Mutations in a minibinder against YybR

The target is the putative HTH-type transcriptional regulator YybR.

Target sequence: MNPAPAFDVMDPACPSRTVLRHLTDRWTPLIVTVLSDGSRRFGQLRDEVGGVTAKVLTQTLRSMERDGLVTRSVTASVPARVDYELTDLGRSLIAPIQALRGWAEAHAGQVLDARASWGEG

Starting binder sequence: SSEFERRFSELRRRLRNAKSRREAVKIMGEYAAALDEMEESGDEGDSEDLEEYELEFFRLLTYLFRLQ

A model of the two together, with the target as the first chain:
């Protein structure tokens, strides 16, 4: 039996579209940026990202942990220490985030111009 | 709305003046929070503005990577 075929974002049945939401999420690139410099506790991450609520940060980190992009580790101490760290898979997001940023930097004006013209008929 | 427009304008000004990657990330987080608030407001005129500001957010990520 052959191994499963590679994931294809053009296939509507493929779950890779859901995984790709990390690339367009507003908070994921900021979290990746901070954690690329080393692990952080929740409070440090919240302070460094800025603007994020505890609820949103928790939800985003849980989503990233579920998909294997970060690890959450607990060190037995008083009080307990919880650290977040990028996995190798999480670090692999840096390159595609930079590529999306590069495209947006080069072409956002063209997209907005085209959108404006669409309404003029 | 003009309140969101003023807020984004101030965030852009602060980002241009940011002196460190840490400061830039913090400002971008405030930008992301403003986008979340704008999206939650539900004003129909805001949906086209939201996409414009969201494209800008991704363009502005350049500052994070240039500041190292």
């Amino acid at each position: 039996m052959n191994p499963a075929p590679a994931f294809d974002v053009m296939d509507p049945a493929c779950p890779s579209r859901t995984v790709l939401r990390h690339l367009t999420d507003r908070w994921t690139p900021l979290i990746v940026t901070v954690l690329s410099d080393g692990s952080r506790r929740f409070g440090q991450l919240r302070d460094e990202v800025g603007g994020v609520t505890a609820k949103v940060l928790t939800q985003t980190l849980r989503s990233m942990e579920r998909d294997g992009l970060v690890t959450r580790s607990v060190t037995a101490s008083v009080p307990a220490r919880v650290d977040y760290e990028l996995t190798d898979l999480g670090r692999s997001l840096i390159a595609p985030i930079q590529a999306l940023r590069g495209w947006a930097e080069a072409h956002a004006g063209q997209v907005l111009d085209a959108r404006a013209s669409w309404g003029e008929g | 709305s003009s309140e969101f427009e003023r807020r984004f304008s101030e965030l852009r000004r602060r980002l241009r003046n940011a002196k460190s990657r840490r400061e830039a990330v913090k400002i971008m987080g405030e930008y992301a929070a403003a986008l979340d608030e704008m999206e939650e407001s539900g004003d129909e005129g805001d949906s086209e503005d939201l996409e414009e500001y969201e494209l800008e957010f991704f363009r502005l990520l350049t500052y994070l990577f240039r500041l190292q």

Binding was never measured, and all structures and outcomes here are computed predictions.

1. Q: What does N17K do in the binder's first helix? A: Predicted binding is improved over the starting design, and the mutation is kept. Neither asparagine nor lysine has a lasting contact with the target. Binder L55 newly meets target V111, but that distant change does not clearly explain the gain.

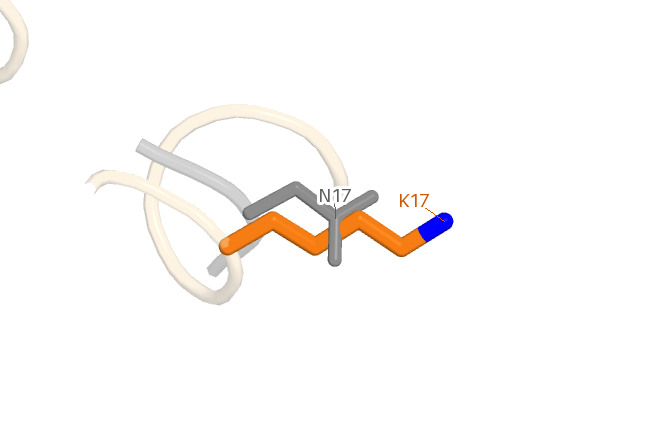
N17K, with the old side chain in gray and the new in orange; target residues, blue in the close-ups, are too distant to appear here. Dashes in these pictures mark polar contacts in a single prediction; the text goes by what most predictions agree on, which may be fewer bonds.

2. Q: How does R16K, next door in the same helix, fare? A: This mutant ranks higher and becomes the best design so far, carrying R16K+N17K. Position 16 does not engage the target before or after, so the contacts offer no explanation.

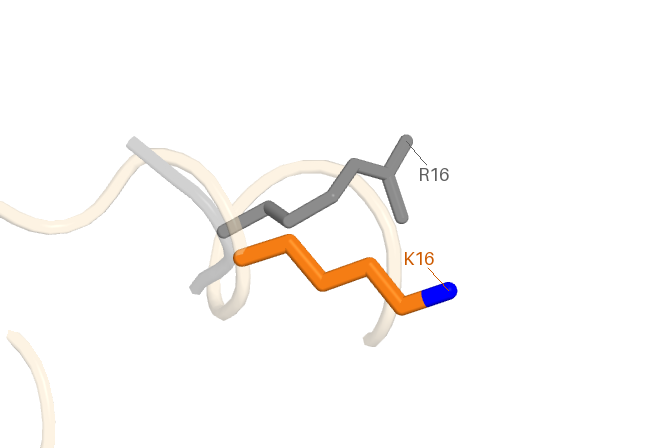
R16K, with no target residue near enough to draw.

3. Q: What follows from T62S in the third helix? A: Predicted binding is essentially unchanged, and T62 stays. Threonine lies against target R101 and forms a hydrogen bond with it, while serine keeps the packing without the bond. That bond and threonine's methyl group appear to matter little here.

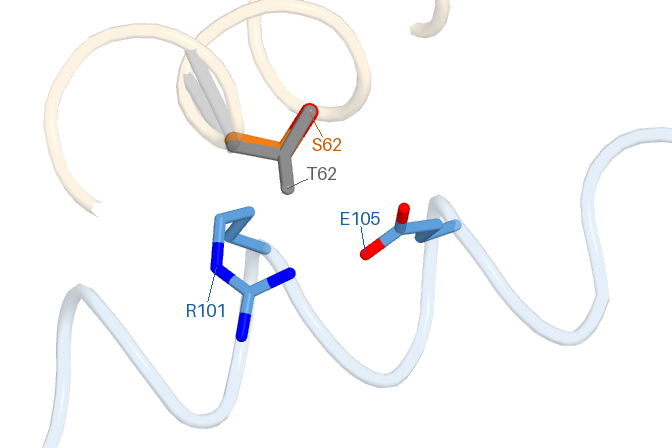
T62S beside target R101 and E105.

4. Q: What happens when R59A shortens a side chain in the third helix? A: Predicted binding is greatly reduced, and the mutant is set aside. Arginine rests against target A104 and E105, whereas alanine has no steady partner. Binder L55 also loses target A108, and binder L61 loses target R101, suggesting that in this design the long side chain helps seat the surrounding helix.

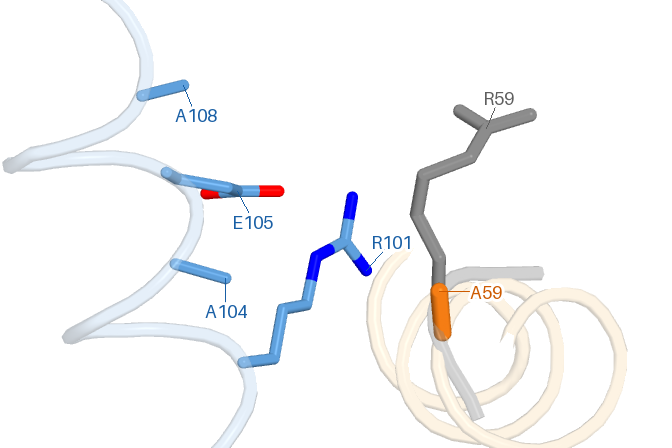
R59A with target R101, A104, E105 and A108.

5. Q: What is the effect of R22A in the second helix? A: The mutant ranks lower than the best design so far, so R22 remains. Arginine and alanine both only graze target E48. Losing a positive charge near that glutamate may weaken an attraction, though the contacts show no clear difference.

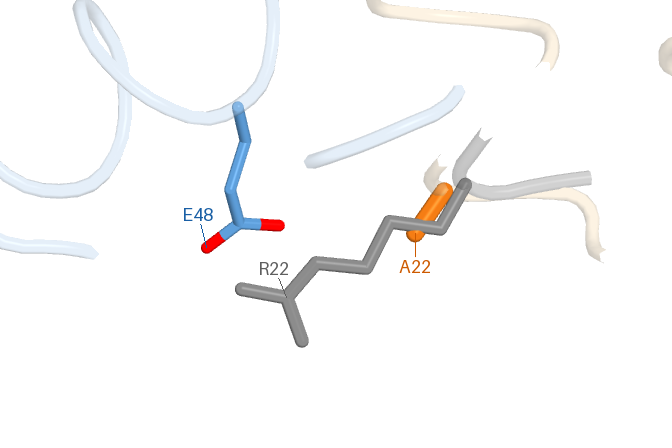
R22A near target E48.

6. Q: How does E52Q+E54D+L55D, all in the third helix, compare? A: It is a far poorer predicted binder and is dropped. Position 52 loses target L112, and position 55 loses target A108 and V111, while D54 preserves the salt bridge to target R26. Binder F58 gains target R26, but binder L61 parts from target R101. Placing charged aspartate opposite a nonpolar patch is a plausible cause, although no mutation is tested alone.

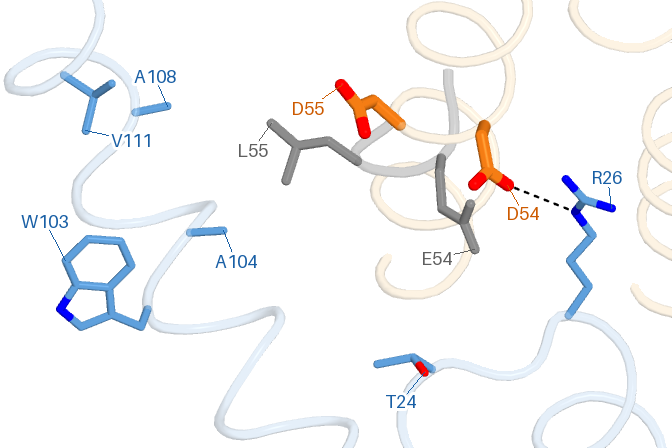
L55D and E54D with nearby target residues, including R26, A108 and V111.

7. Q: What does E51L+F58W+R59A do to the same helix? A: Predicted binding is improved, and all three mutations join the best design so far. Where F58 touches target T24, the larger W58 spreads across target L23, T24, P29 and L100. L51 trades a salt bridge with target R115 for packing against it, and binder L64 gains target T33. A59 now reaches target A104 and E105, so the cost of R59A seems to depend on its neighbours. Tryptophan may anchor the helix in a mostly nonpolar site, but the gain belongs to the combination.

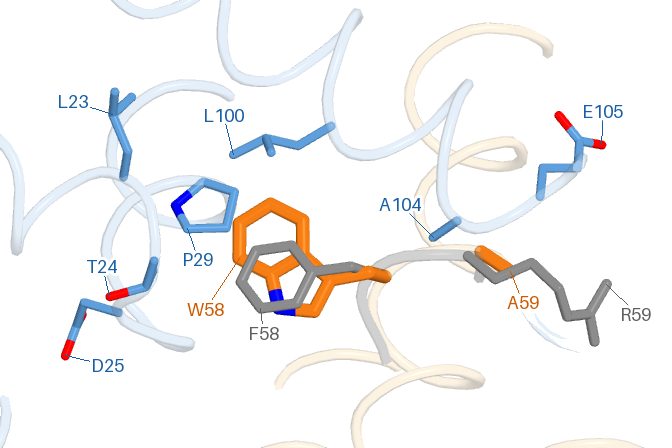
F58W and R59A among target residues including L23, T24, P29, L100, A104 and E105.

8. Q: What comes of E30L+L35W+A59L, spanning the second and third helices? A: The mutant ranks far lower and is not kept. Position 30 still skims target G50 and G51, W35 keeps leucine's contact with target R26, and L59 adds target A108 to A104 and E105. Binder A32 gains target R26, but binder E54 loses its salt bridge there. Binder W58 also loses target T24, and binder K26 its hydrogen bond to the backbone of target D47. The added bulk may shift the fit, with no single mutation clearly responsible.

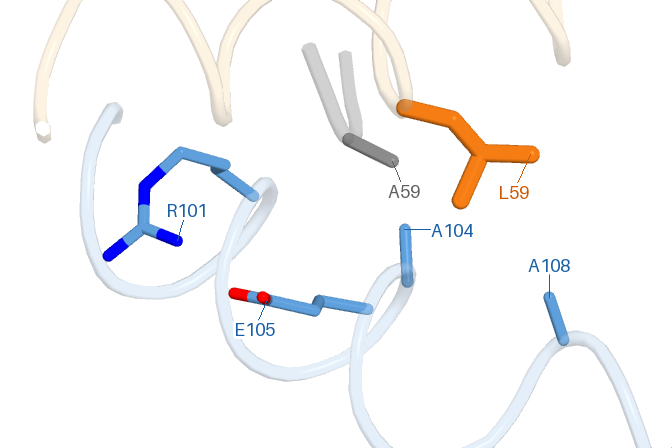
A59L with target R101, A104, E105 and A108.

9. Q: How does W58I in the third helix fare? A: Predicted binding is sharply reduced, so W58 stays. Isoleucine holds none of tryptophan's contacts with target L23, T24, P29 and L100. Binder A59 also loses target E105, and binder L61 and F65 lose target R101. A short, branched side chain probably cannot fill the space that a broad aromatic ring covers.

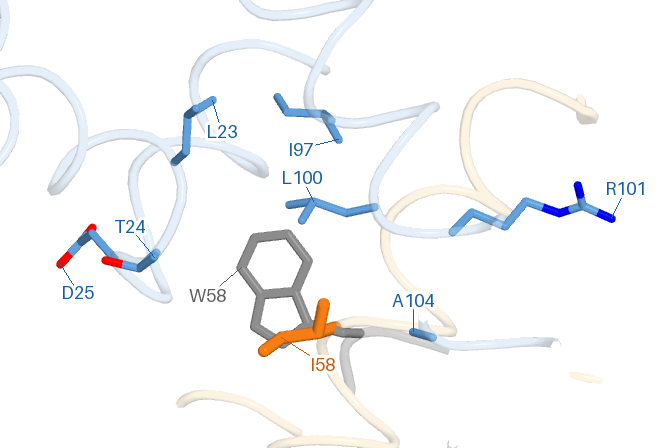
W58I with target residues including L23, T24, L100 and R101.

10. Q: What about F57W, one position earlier? A: This is a poorer predicted binder, and F57 is retained. Tryptophan keeps the contact with target R26 and adds target L30. Elsewhere, binder F65 gains target I97 while binder A59 loses target A104. The contacts do not readily explain the decline, though the larger ring may nudge the helix.

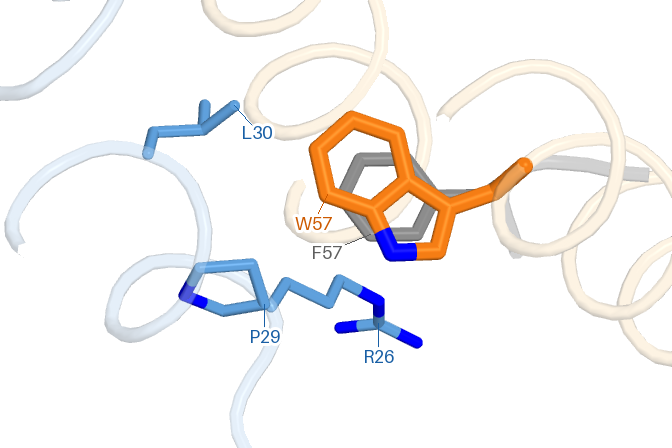
F57W beside target R26, P29 and L30.

11. Q: What happens when E54K reverses a charge in the third helix? A: The mutant ranks far below the best design so far and is discarded. The salt bridge with target R26 gives way to a lysine close to that same positive residue, making repulsion a likely cause. Binder A32, F57 and W58 gain contacts around target D25 to L30, but binder L51, E52 and L55 lose target R115, L112 and V111, respectively.

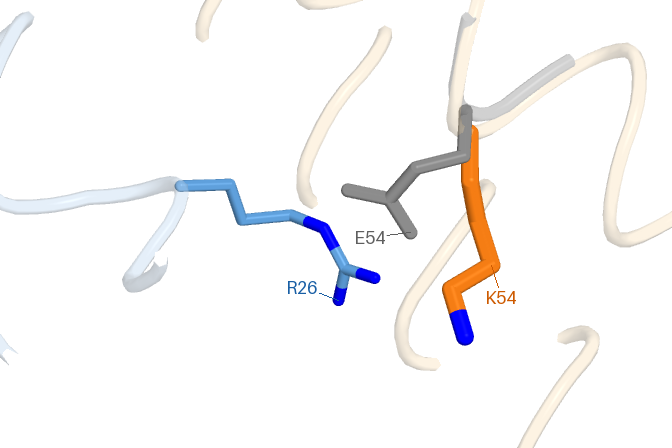
E54K next to target R26.

12. Q: What does F57I do in the third helix? A: Predicted binding is greatly reduced, and F57 again stays. Phenylalanine lies against target R26, while isoleucine makes no lasting contact, although binder W58 gains target R101. Since tryptophan costs less at position 57, the site seems to favor a flat ring against the arginine, preferably of phenylalanine's size.

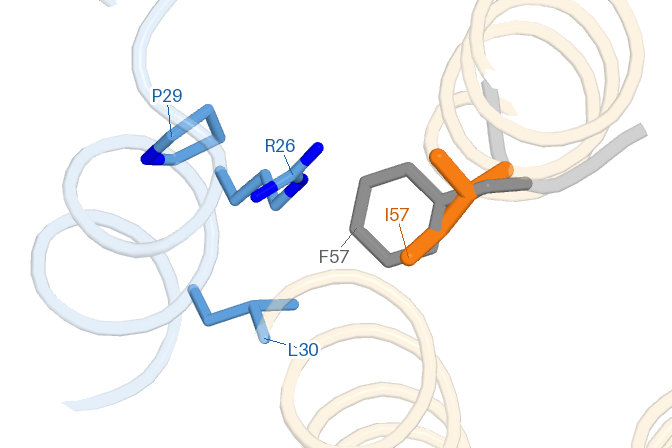
F57I with target R26, P29 and L30.

13. Q: How does E54K+L61K+F65L, along the third helix, compare? A: It ranks far lower and is dropped. The binder cannot be placed reliably, so its new contacts are unknown. In the best design so far, E54 pairs with target R26, L61 meets target P29 and R101, and F65 meets target Q98 and R101. E54K is already costly alone, and lysine near target R101 might add repulsion.

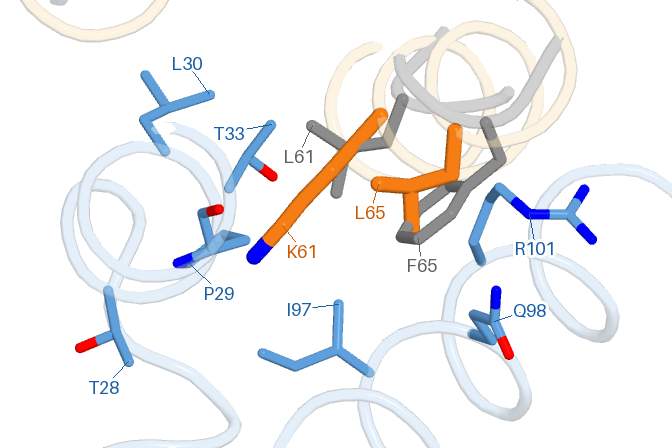
L61K and F65L laid onto the earlier design's pose, near target residues including P29, Q98 and R101.

14. Q: What is the result of L51K in the third helix? A: Predicted binding is reduced, so L51 remains. Leucine leans on target R115, but lysine finds no steady partner, perhaps because both are positive. Binder E52, A59 and L61 lose target L112, E105 and R101, respectively, while binder F57 gains target L30 and binder W58 gains target D25.

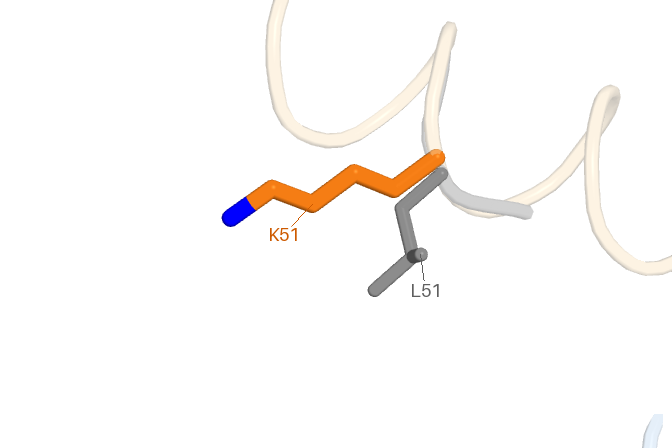
L51K, with the old binder laid onto the new pose and no target residue close enough to draw.

15. Q: What does K17Q do in the first helix? A: The mutant ranks about the same, and K17 is retained. Neither side chain engages the target, and the tie suggests that the earlier gain at this position does not require a positive charge.

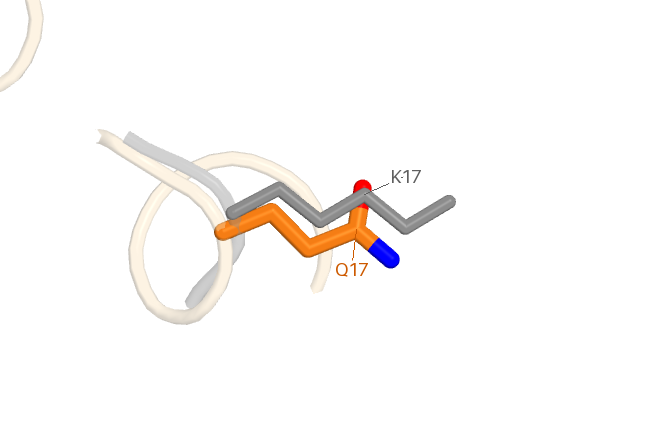
K17Q, with no target residue within drawing range.

16. Q: How does D36V+L50F+L51Q, across the second and third helices, fare? A: It is a much poorer predicted binder and is set aside. No dependable arrangement of the complex emerges. Beforehand, D36 forms a salt bridge with target R26 and both touches and hydrogen bonds to target W27, L50 brushes target R26, and L51 meets target R115. Valine cannot supply aspartate's polar interactions, which may matter, but the mutations' effects cannot be separated.

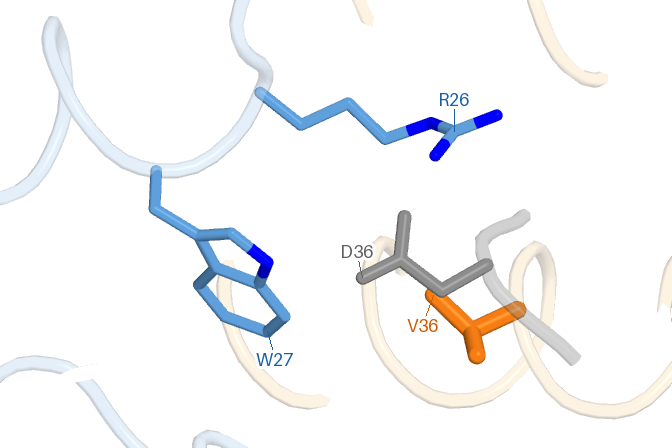
D36V beside target R26 and W27.

17. Q: What follows from G29F+T62R+L64N in those same helices? A: Predicted binding is greatly reduced, and the mutant is not kept. Its position on the target is too uncertain to assign contacts. Originally, G29 sits lightly against target W27, L30 and V49 to G51, T62 hydrogen bonds to target R101 and touches E105, and L64 meets target T33. Crowding at 29, like charges at 62 and lost nonpolar packing at 64 could each contribute.

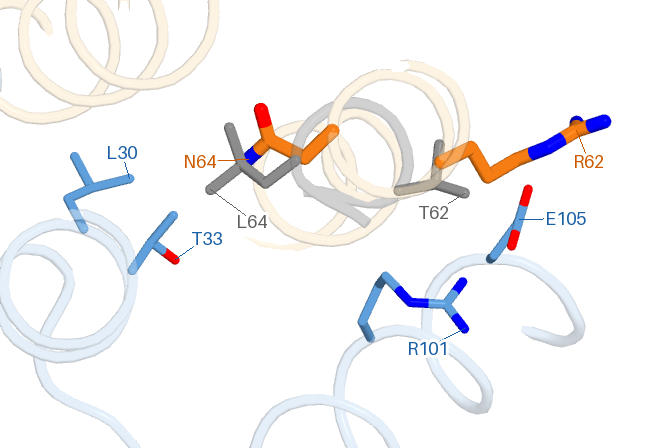
T62R and L64N laid onto the earlier design's pose, with target L30, T33, R101 and E105.

18. Q: What does G29I+L50G+A59E do, again in the second and third helices? A: It ranks lower, leaving the best design so far in place. I29 turns glycine's glancing contacts into packing with target W27, F42 and L57. G50 loses leucine's faint touch on target R26, and E59 still meets target A104 and E105. Binder R21 rearranges around target T33, V34 and D37, binder K26 loses its hydrogen bond to target D47, and binder M28 loses target L30. Bulk at 29, a helix loosened by glycine, or glutamate beside target E105 may be responsible.

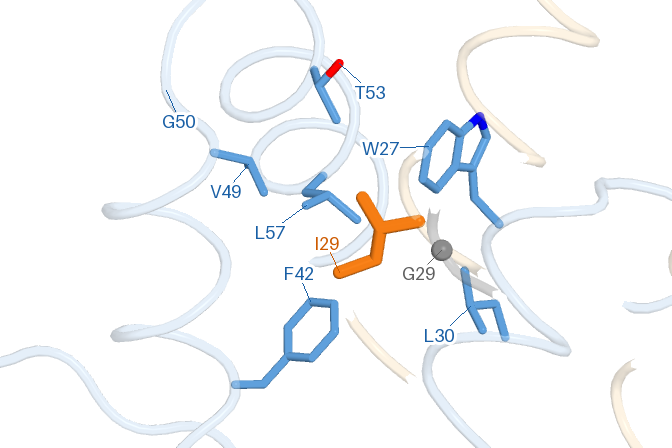
G29I among target residues including W27, L30, F42 and L57.

The best design overall is mutant 7, which carries R16K+N17K+E51L+F58W+R59A. It ranks far higher than the starting design, and its interface is predicted with confidence.

Final binder sequence: SSEFERRFSELRRRLKKAKSRREAVKIMGEYAAALDEMEESGDEGDSEDLLEYELEFWALLTYLFRLQ

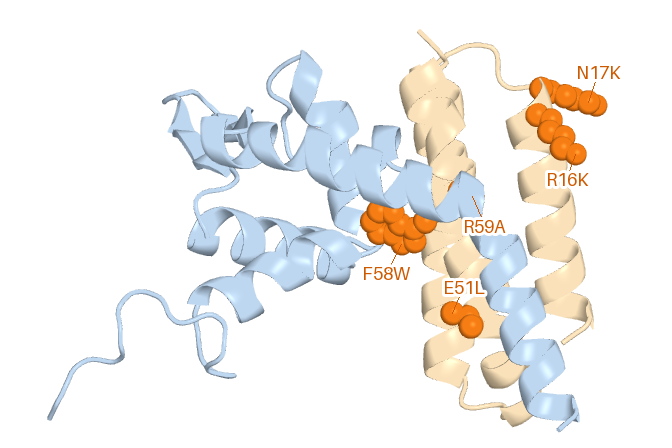
The whole final complex, with the target pale blue, the binder pale orange and the side chains that differ from the start as orange spheres.

The predictions favor a binder that meets YybR with its second and third helices. They prefer a large aromatic residue at binder position 58, where tryptophan covers target L23, T24, P29 and L100. Around target R26, the favored design places acidic D36, E39 and E54 alongside the ring of F57, and single mutations support the choices at 54 and 57. Nonpolar binder residues extend the interface: L51 against target R115, L55 against target A108, V111 and L112, and L61 and F65 against target R101.

The predictions disfavor lysine at binder positions 51 and 54, which face target arginines, along with isoleucine at 57 or 58, tryptophan at 57 and alanine at 22. Alanine at 59 is favored only in company with L51 and W58. Bulk at 29, valine at 36 and aspartate at 55 also look unfavorable, although that evidence comes only from combined mutations.